# Antibody Fv variants against the phage PhiH1 repressor

The target is the phage PhiH1 repressor protein from Natrialbaceae, possibly a single domain of it: MRTHASWMSKNDDRILEYLAHHGPQRALELRSALADRSAALDFRPMYLQKRLEILADAGLVSYDGLKYDVSSRGRAYLAGEFDASTLSRRRSS

The starting Fv, with each chain numbered sequentially: VH: QVQLQQSGPRLVRPSQTLSLTCAISGDSISNKYRYWSWIRQSPSRGLEWLGRTDLGFDDLNDYAVSVKSRITVNPDTSRNQFTLQLNSVTPEDTALYYCARTDDQNGNSGFDYWGQGTLVTVSS VL: QSALTQPASVSGSPGQSITISCTGTSSDVGLYDFVSWYQQHPDKAPKVLLYDVTKRSSGVSSRFSGSKSGNTASLTISGLQAEDQADYHCSSYAYLGLPVFGGGTKLTVL

Folding the sequences together gives this model.
């Protein structure tokens, strides 16, 4: 079972899961794909961008200058093999 | 016909808490595509974003680093309004305070509706 | 100090075009296409002119246009009119989605 950090959203799990299944995505591609899966995942563009940056700062997502992908730490988190509750909380500085 | 109507005291003594209210008509504070912000303006610093509340998703409020230790922005869904509380004020907090909306549904990143402004003076 | 740098003042004559710059960093203006411009007349709240670098708000004249190159955004006002005399503010979203403003520019129409 996954262990959330206090700063994580349930929406972070949906983002990480999608990236783990489908590989690297541009933010706009990811937004469209999530919105197509569910109305509850029709995220605001600035909201999704913020979540991706928070996840990247926490090391759960990687960014290569173009696309976001789940990191190896992110895959371990999804598998319940990494405790995210110990990670940084620098979401708004 | 969105309108943001501000209210609150205009004079606050140093070390006290500044409290302002922004009442919303023509829109809902609970709209998942909205951010609701407080912004202030002074001659020395210009416009300065202070913080926002977001009821649309399970994200936390965001606050500017300069005030993060002293600020709270609180939504009140039953009254369709949100408040600013700024603790331990000093004369440097004297400014014209605005509430403002962002409509982030399609990437509209601007502050498209503003309250009328409240000049708050911090003085003994 | 403001996060984004604008000239303190600019001036122009009626009918001329002027440009107001807004310079930030790769962590704000250079990071996203979320730059907005506001016009503020004396004793009035700011009014959004442009958002997302180039998009005009409803009812805003096509005389107002925006652009961005690298870390600098620009507002261009063509066909200057007396009523354009006002303060102009830029804003951008910075890293982690936090809004920041420029210091403002006073436009004088001579």

All structures and effects described here come from comparing computed models, and none has been measured.

## CDR-H3 and CDR-L3

The first mutant is VH D104→E, in CDR-H3, where the aspartate rests against target R44 and M46 and hydrogen-bonds to the M46 backbone. It is predicted to bind better and becomes the parent sequence. Glutamate keeps those contacts and also reaches target P45, although VH Y33 no longer leans on R44. The extra methylene probably lets the side chain cover more of this stretch.

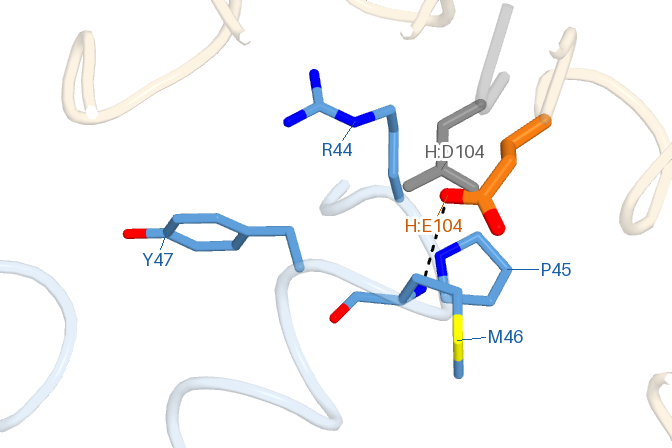
VH D104→E, with the old side chain in gray, the new one in orange, and target R44, P45, M46 and Y47 in blue. In every panel, a dashed line is a polar contact in that particular model; the text follows the consensus of the predictions, so the two can differ.

VL L96→D replaces a CDR-L3 leucine that lies against target E53 and I54 and hydrogen-bonds to E53 through its backbone. The predicted loss is large, and leucine stays. The model cannot place this mutant reliably, so its contacts are unknown. A carboxylate would plausibly be repelled by E53 and be a poor partner for the nonpolar I54.

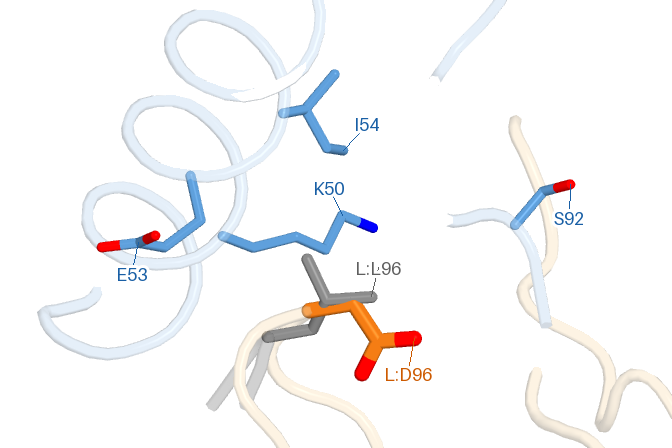
VL L96→D, shown with target K50, E53, I54 and S92.

VH K32→R / VL Y95→F alters both chains. The CDR-H1 lysine bonds to target R44 through its backbone, while the CDR-L3 tyrosine touches and hydrogen-bonds to target D57. The pair underperforms in silico and is dropped. Arginine keeps the backbone bond, but phenylalanine leaves D57 and settles against target R91. The missing hydroxyl is a likely cause, though this mutant cannot separate the two mutations.

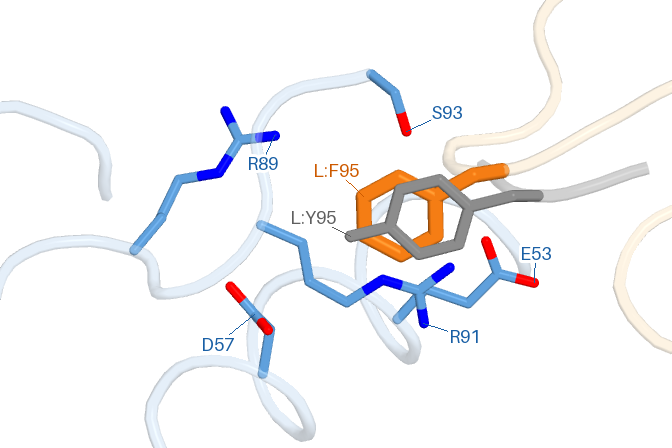
VL Y95→F, shown with target E53, D57, R89 and R91.

VL Y93→F removes the hydroxyl from another CDR-L3 tyrosine, which sits against target M46. Predicted binding is about the same, and the parent sequence is kept. The ring still meets M46; elsewhere, VH E104 gains a salt bridge to target R44 and VL Y95 touches target E53. The ring appears to do the work at this position.

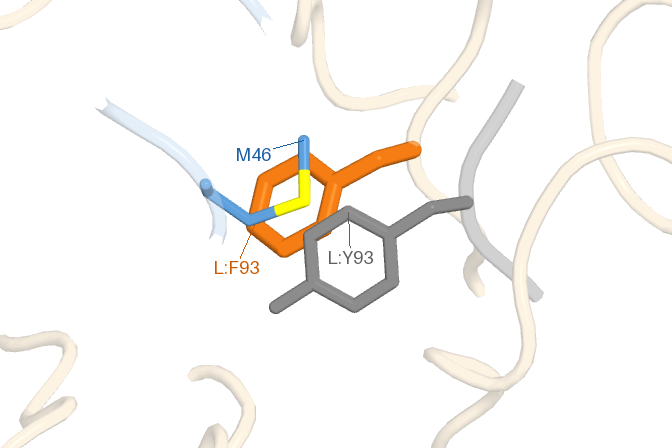
VL Y93→F beside target M46.

## CDR-H1 and CDR-H2 around target R44

VH K32→R / VH F57→E changes the lysine whose backbone bonds to target R44, along with a CDR-H2 phenylalanine nestled among target F43, R44 and Y47. The combination is predicted to diminish binding and is not carried forward. VH R32 keeps its bond to R44, touches target D42 and adds hydrogen bonds to the backbone of target A39 and A40, while the VH R34 backbone also bonds to R44. VH E57 retains F43 and Y47 and bonds through its backbone to target K10, but no longer lies against R44. Losing the aromatic surface may outweigh the added polar contacts, although neither mutation is isolated.

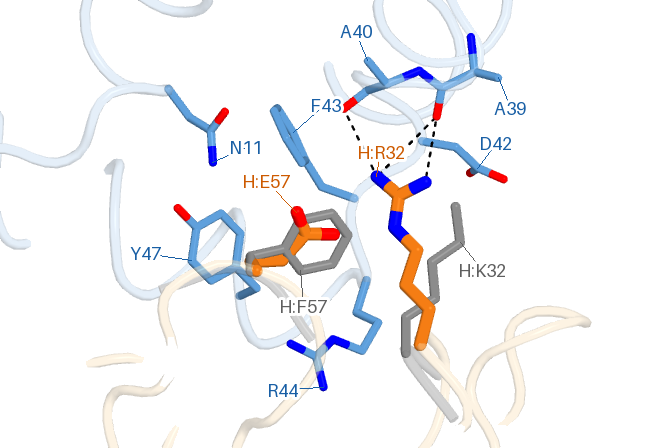
VH K32→R / VH F57→E, shown with target A39, A40, D42, F43, R44 and Y47.

VH R34→Y exchanges a CDR-H1 arginine that only grazes target R44. There is no clear predicted change, so arginine remains. Tyrosine is just as peripheral, suggesting that this side chain contributes little.

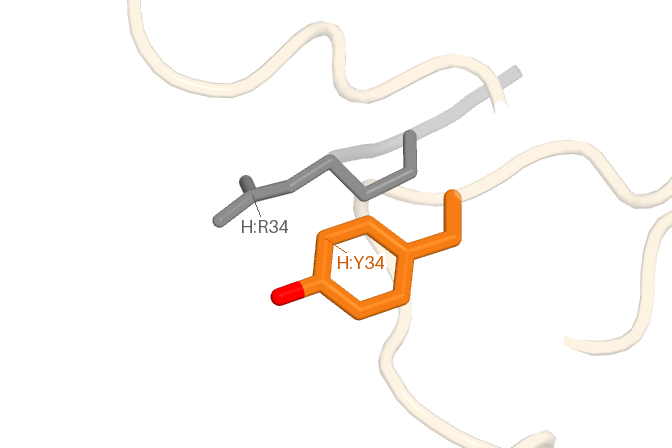
VH R34→Y, with no target residue near enough to be drawn.

In VH G56→A / VL F34→T, the CDR-H2 glycine has only marginal contact with target R44, and the CDR-L1 phenylalanine presses on target M46. The mutant is level with the parent sequence in silico and is not adopted. Alanine remains marginal and threonine hardly reaches M46, while VH K32 gains a salt bridge to target D42 and VL Y95 meets target E53. These additions may offset the lost ring, or the ring may matter little.

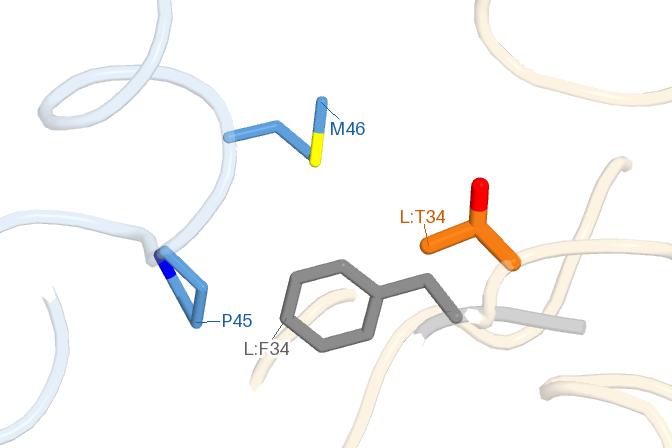
VL F34→T beside target P45 and M46.

VH Y33→E puts an acid in place of the CDR-H1 tyrosine that hydrogen-bonds to target D42. The result is a predicted loss, and tyrosine is retained. Glutamate loses that bond and merely brushes target R44. It cannot donate a hydrogen bond when charged and probably repels D42.

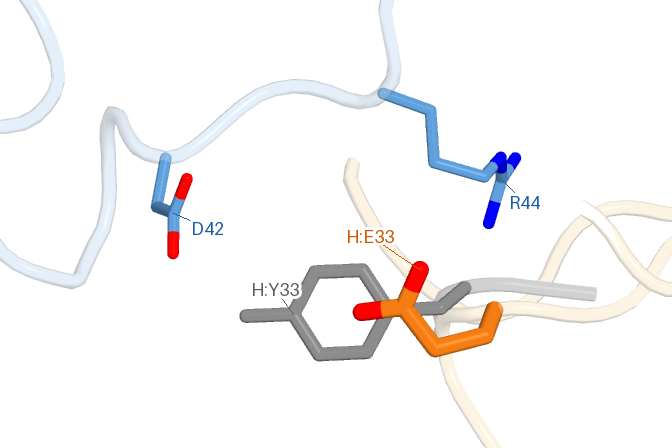
VH Y33→E beside target D42 and R44.

## The VL loops and target E53 and D57

VL Y95→F now appears alone, removing the hydroxyl from the tyrosine that touches and bonds to target D57. It is predicted to bind worse and is set aside. The ring again trades D57 for target R91, which suggests that the hydroxyl holds it at D57. This mutation could by itself account for the earlier loss when paired with VH K32→R.

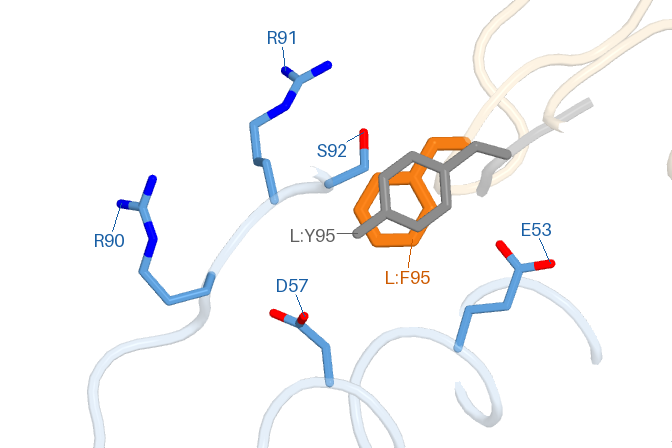
VL Y95→F, shown with target E53, D57, R90 and R91.

VL Y95→M replaces the same partner of target D57 with a flexible, nonpolar side chain. It too underperforms in silico, leaving the parent sequence unchanged. Methionine loses D57 and makes only glancing contact with target E53. Both replacements lack a side-chain hydrogen-bond donor, so hydrophobic bulk alone seems insufficient here.

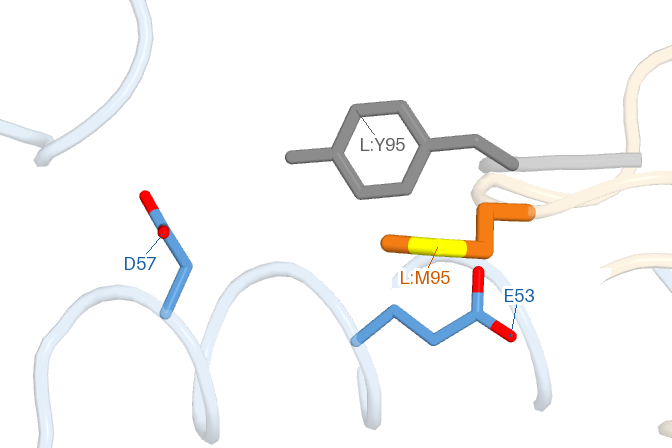
VL Y95→M beside target E53 and D57.

VL L31→R changes a CDR-L1 leucine that scarcely reaches target E53 and Y63. The mutation is predicted to boost binding and joins VH E104 in the parent sequence. Arginine forms a salt bridge with E53, lies along Y63 and hydrogen-bonds to target Y68. Its length and positive charge appear well suited to this acidic and aromatic patch.

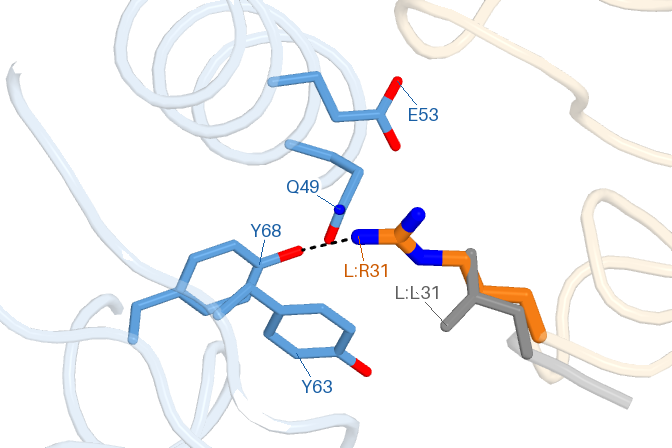
VL L31→R, shown with target Q49, E53, Y63 and Y68.

VL S57→A alters a CDR-L2 serine with no consistent target contact. Predicted binding holds steady, and serine stays. Alanine does not engage the target either, presumably because the position lies outside the interface.

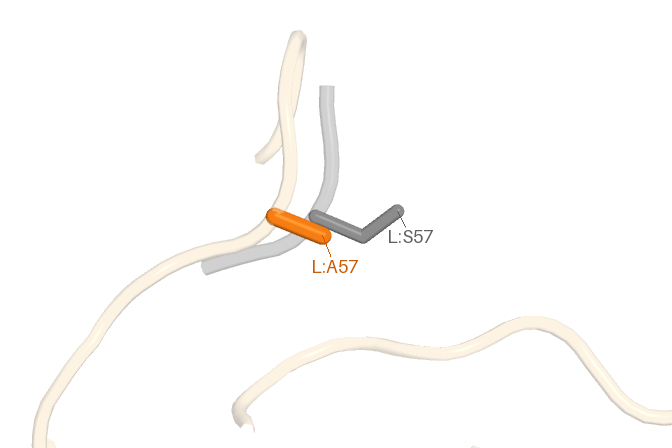
VL S57→A, with no target residue within drawing range.

## CDR-H2, with CDR-L1 and CDR-H3

VH F57→L / VL Y32→T replaces two aromatic residues. The phenylalanine contacts target F43, R44 and Y47, and the CDR-L1 tyrosine rests on target Q49 and hydrogen-bonds to target E53. This mutant is predicted to bind far worse and is discarded. Leucine keeps only Y47 and threonine only Q49. A new salt bridge from VH E104 to R44 and contact between VL Y95 and E53 do not compensate. Both smaller side chains probably fall short of their partners, but their shares of the loss are unknown.

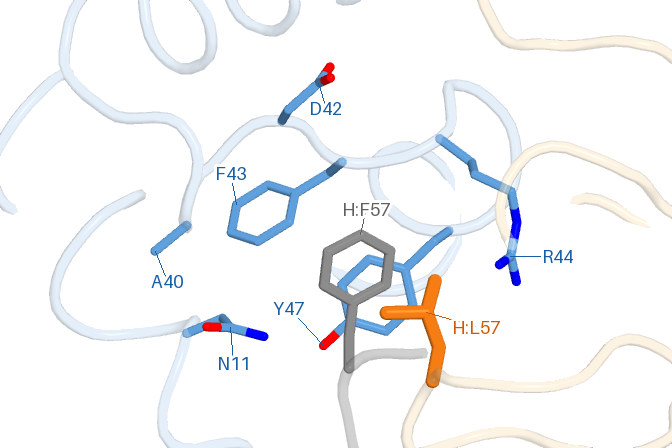
VH F57→L, shown with target D42, F43, R44 and Y47.

VH D54→E / VL Y32→R lengthens a CDR-H2 aspartate salt-bridged to target R44 and replaces the tyrosine at target Q49 and E53. A predicted loss follows, and neither mutation is kept. Glutamate preserves the salt bridge and lies against R44, while arginine keeps Q49 and pairs with the charge of E53. VH K32 loses a hydrogen bond to the target A39 backbone, but the contacts otherwise look favorable and do not readily explain the result.

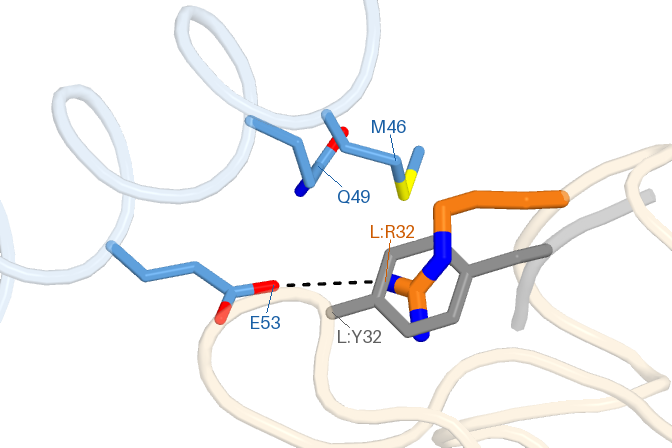
VL Y32→R, shown with target M46, Q49 and E53.

VH F57→Y adds a hydroxyl to the ring seated among target F43, R44 and Y47. It is predicted to diminish binding, so phenylalanine remains. Tyrosine keeps all those neighbors and adds hydrogen bonds to the backbone of target D42 and R44, so the contacts alone do not account for the loss. One possibility is that burying a polar group here costs more than its bonds return.

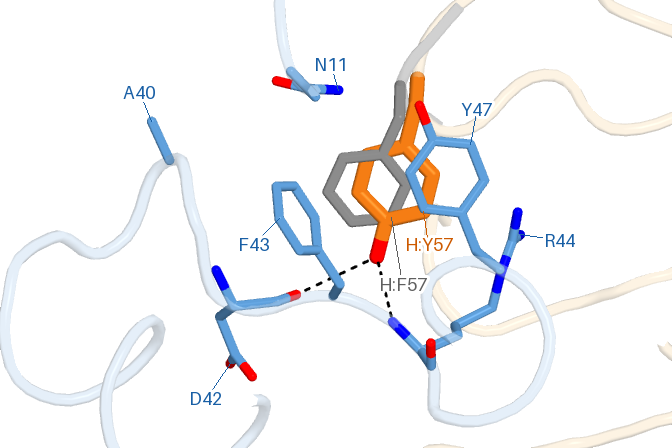
VH F57→Y, shown with target D42, F43, R44 and Y47.

VH N106→L changes a CDR-H3 asparagine that has no lasting contact with the target. The effect is neutral in silico, and the parent sequence stands. Leucine also finds no partner, so its added hydrophobic surface probably goes unused.

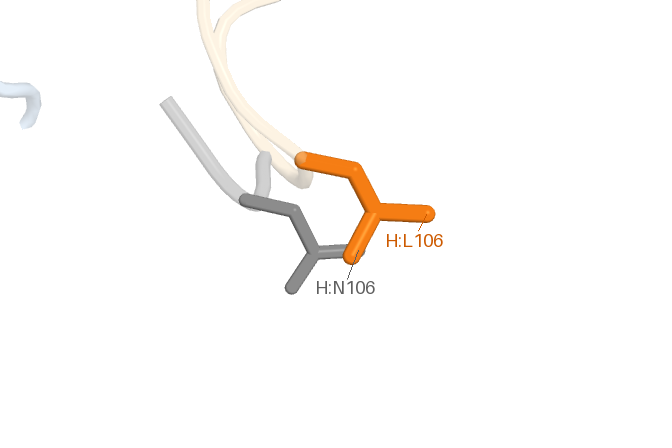
VH N106→L, with no target residue close enough to appear.

VH D54→S / VH L60→D moves an acid within CDR-H2. The aspartate forms a salt bridge with target R44, whereas the leucine has no stable target contact. The predicted gain is large, and both mutations enter the parent sequence. VH S54 hydrogen-bonds to R44, and VH D59 gains a salt bridge to it. VH D60 forms a salt bridge with target R89 and bonds through its backbone to target K50. Meanwhile VL Y95 gains contact with target R91, VL R31 loses its salt bridge to target E53, and VL L96 parts from target I54. The loop seems to engage more of the target's basic surface while still holding R44, though neither mutation can be credited alone.

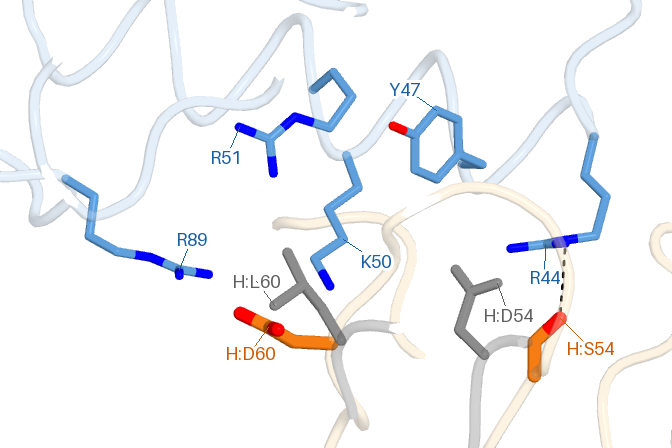
VH D54→S / VH L60→D, shown with target R44, Y47, K50, R51 and R89.

## The whole interface

The best design overall carries VH D54→S / VH L60→D / VH D104→E / VL L31→R and is predicted to bind far better than the start.

Its sequence: VH: QVQLQQSGPRLVRPSQTLSLTCAISGDSISNKYRYWSWIRQSPSRGLEWLGRTSLGFDDDNDYAVSVKSRITVNPDTSRNQFTLQLNSVTPEDTALYYCARTDEQNGNSGFDYWGQGTLVTVSS VL: QSALTQPASVSGSPGQSITISCTGTSSDVGRYDFVSWYQQHPDKAPKVLLYDVTKRSSGVSSRFSGSKSGNTASLTISGLQAEDQADYHCSSYAYLGLPVFGGGTKLTVL

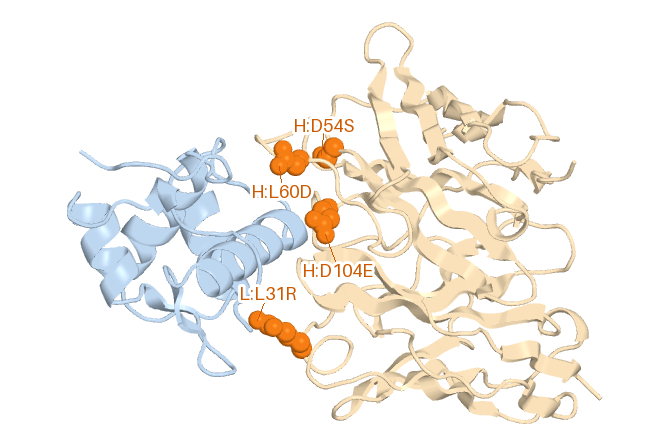
The final complex, with the target in pale blue, the Fv in pale orange and the side chains that differ from the start as orange spheres.

On VH, the predictions favor an acidic CDR-H2 facing target R44, K50 and R89. VH D59, D60 and framework D62 supply the salt bridges, with a small hydrogen-bonding serine at VH 54, although S54 and D60 are supported only as a pair. The models prefer glutamate to aspartate at VH 104, along target R44 to M46. They also favor phenylalanine at VH 57, where even tyrosine underperforms, and tyrosine at VH 33 as a donor to target D42.

On VL, they favor hydrogen-bond donors: tyrosine at VL 95 for target D57, a long arginine at VL 31 for target Y63 and Y68, and probably tyrosine at VL 32 for target E53, though that position changes only in double mutants. Leucine suits VL 96, and either tyrosine or phenylalanine at VL 93 can cover target M46.

The predictions argue against acids at VH 33 and VL 96, which face target carboxylates, and against removing the hydroxyl of VL Y95 or shrinking VH F57 and VL Y32 together. The mutations tried at VH 34, VH 106 and VL 57 offer no predicted benefit.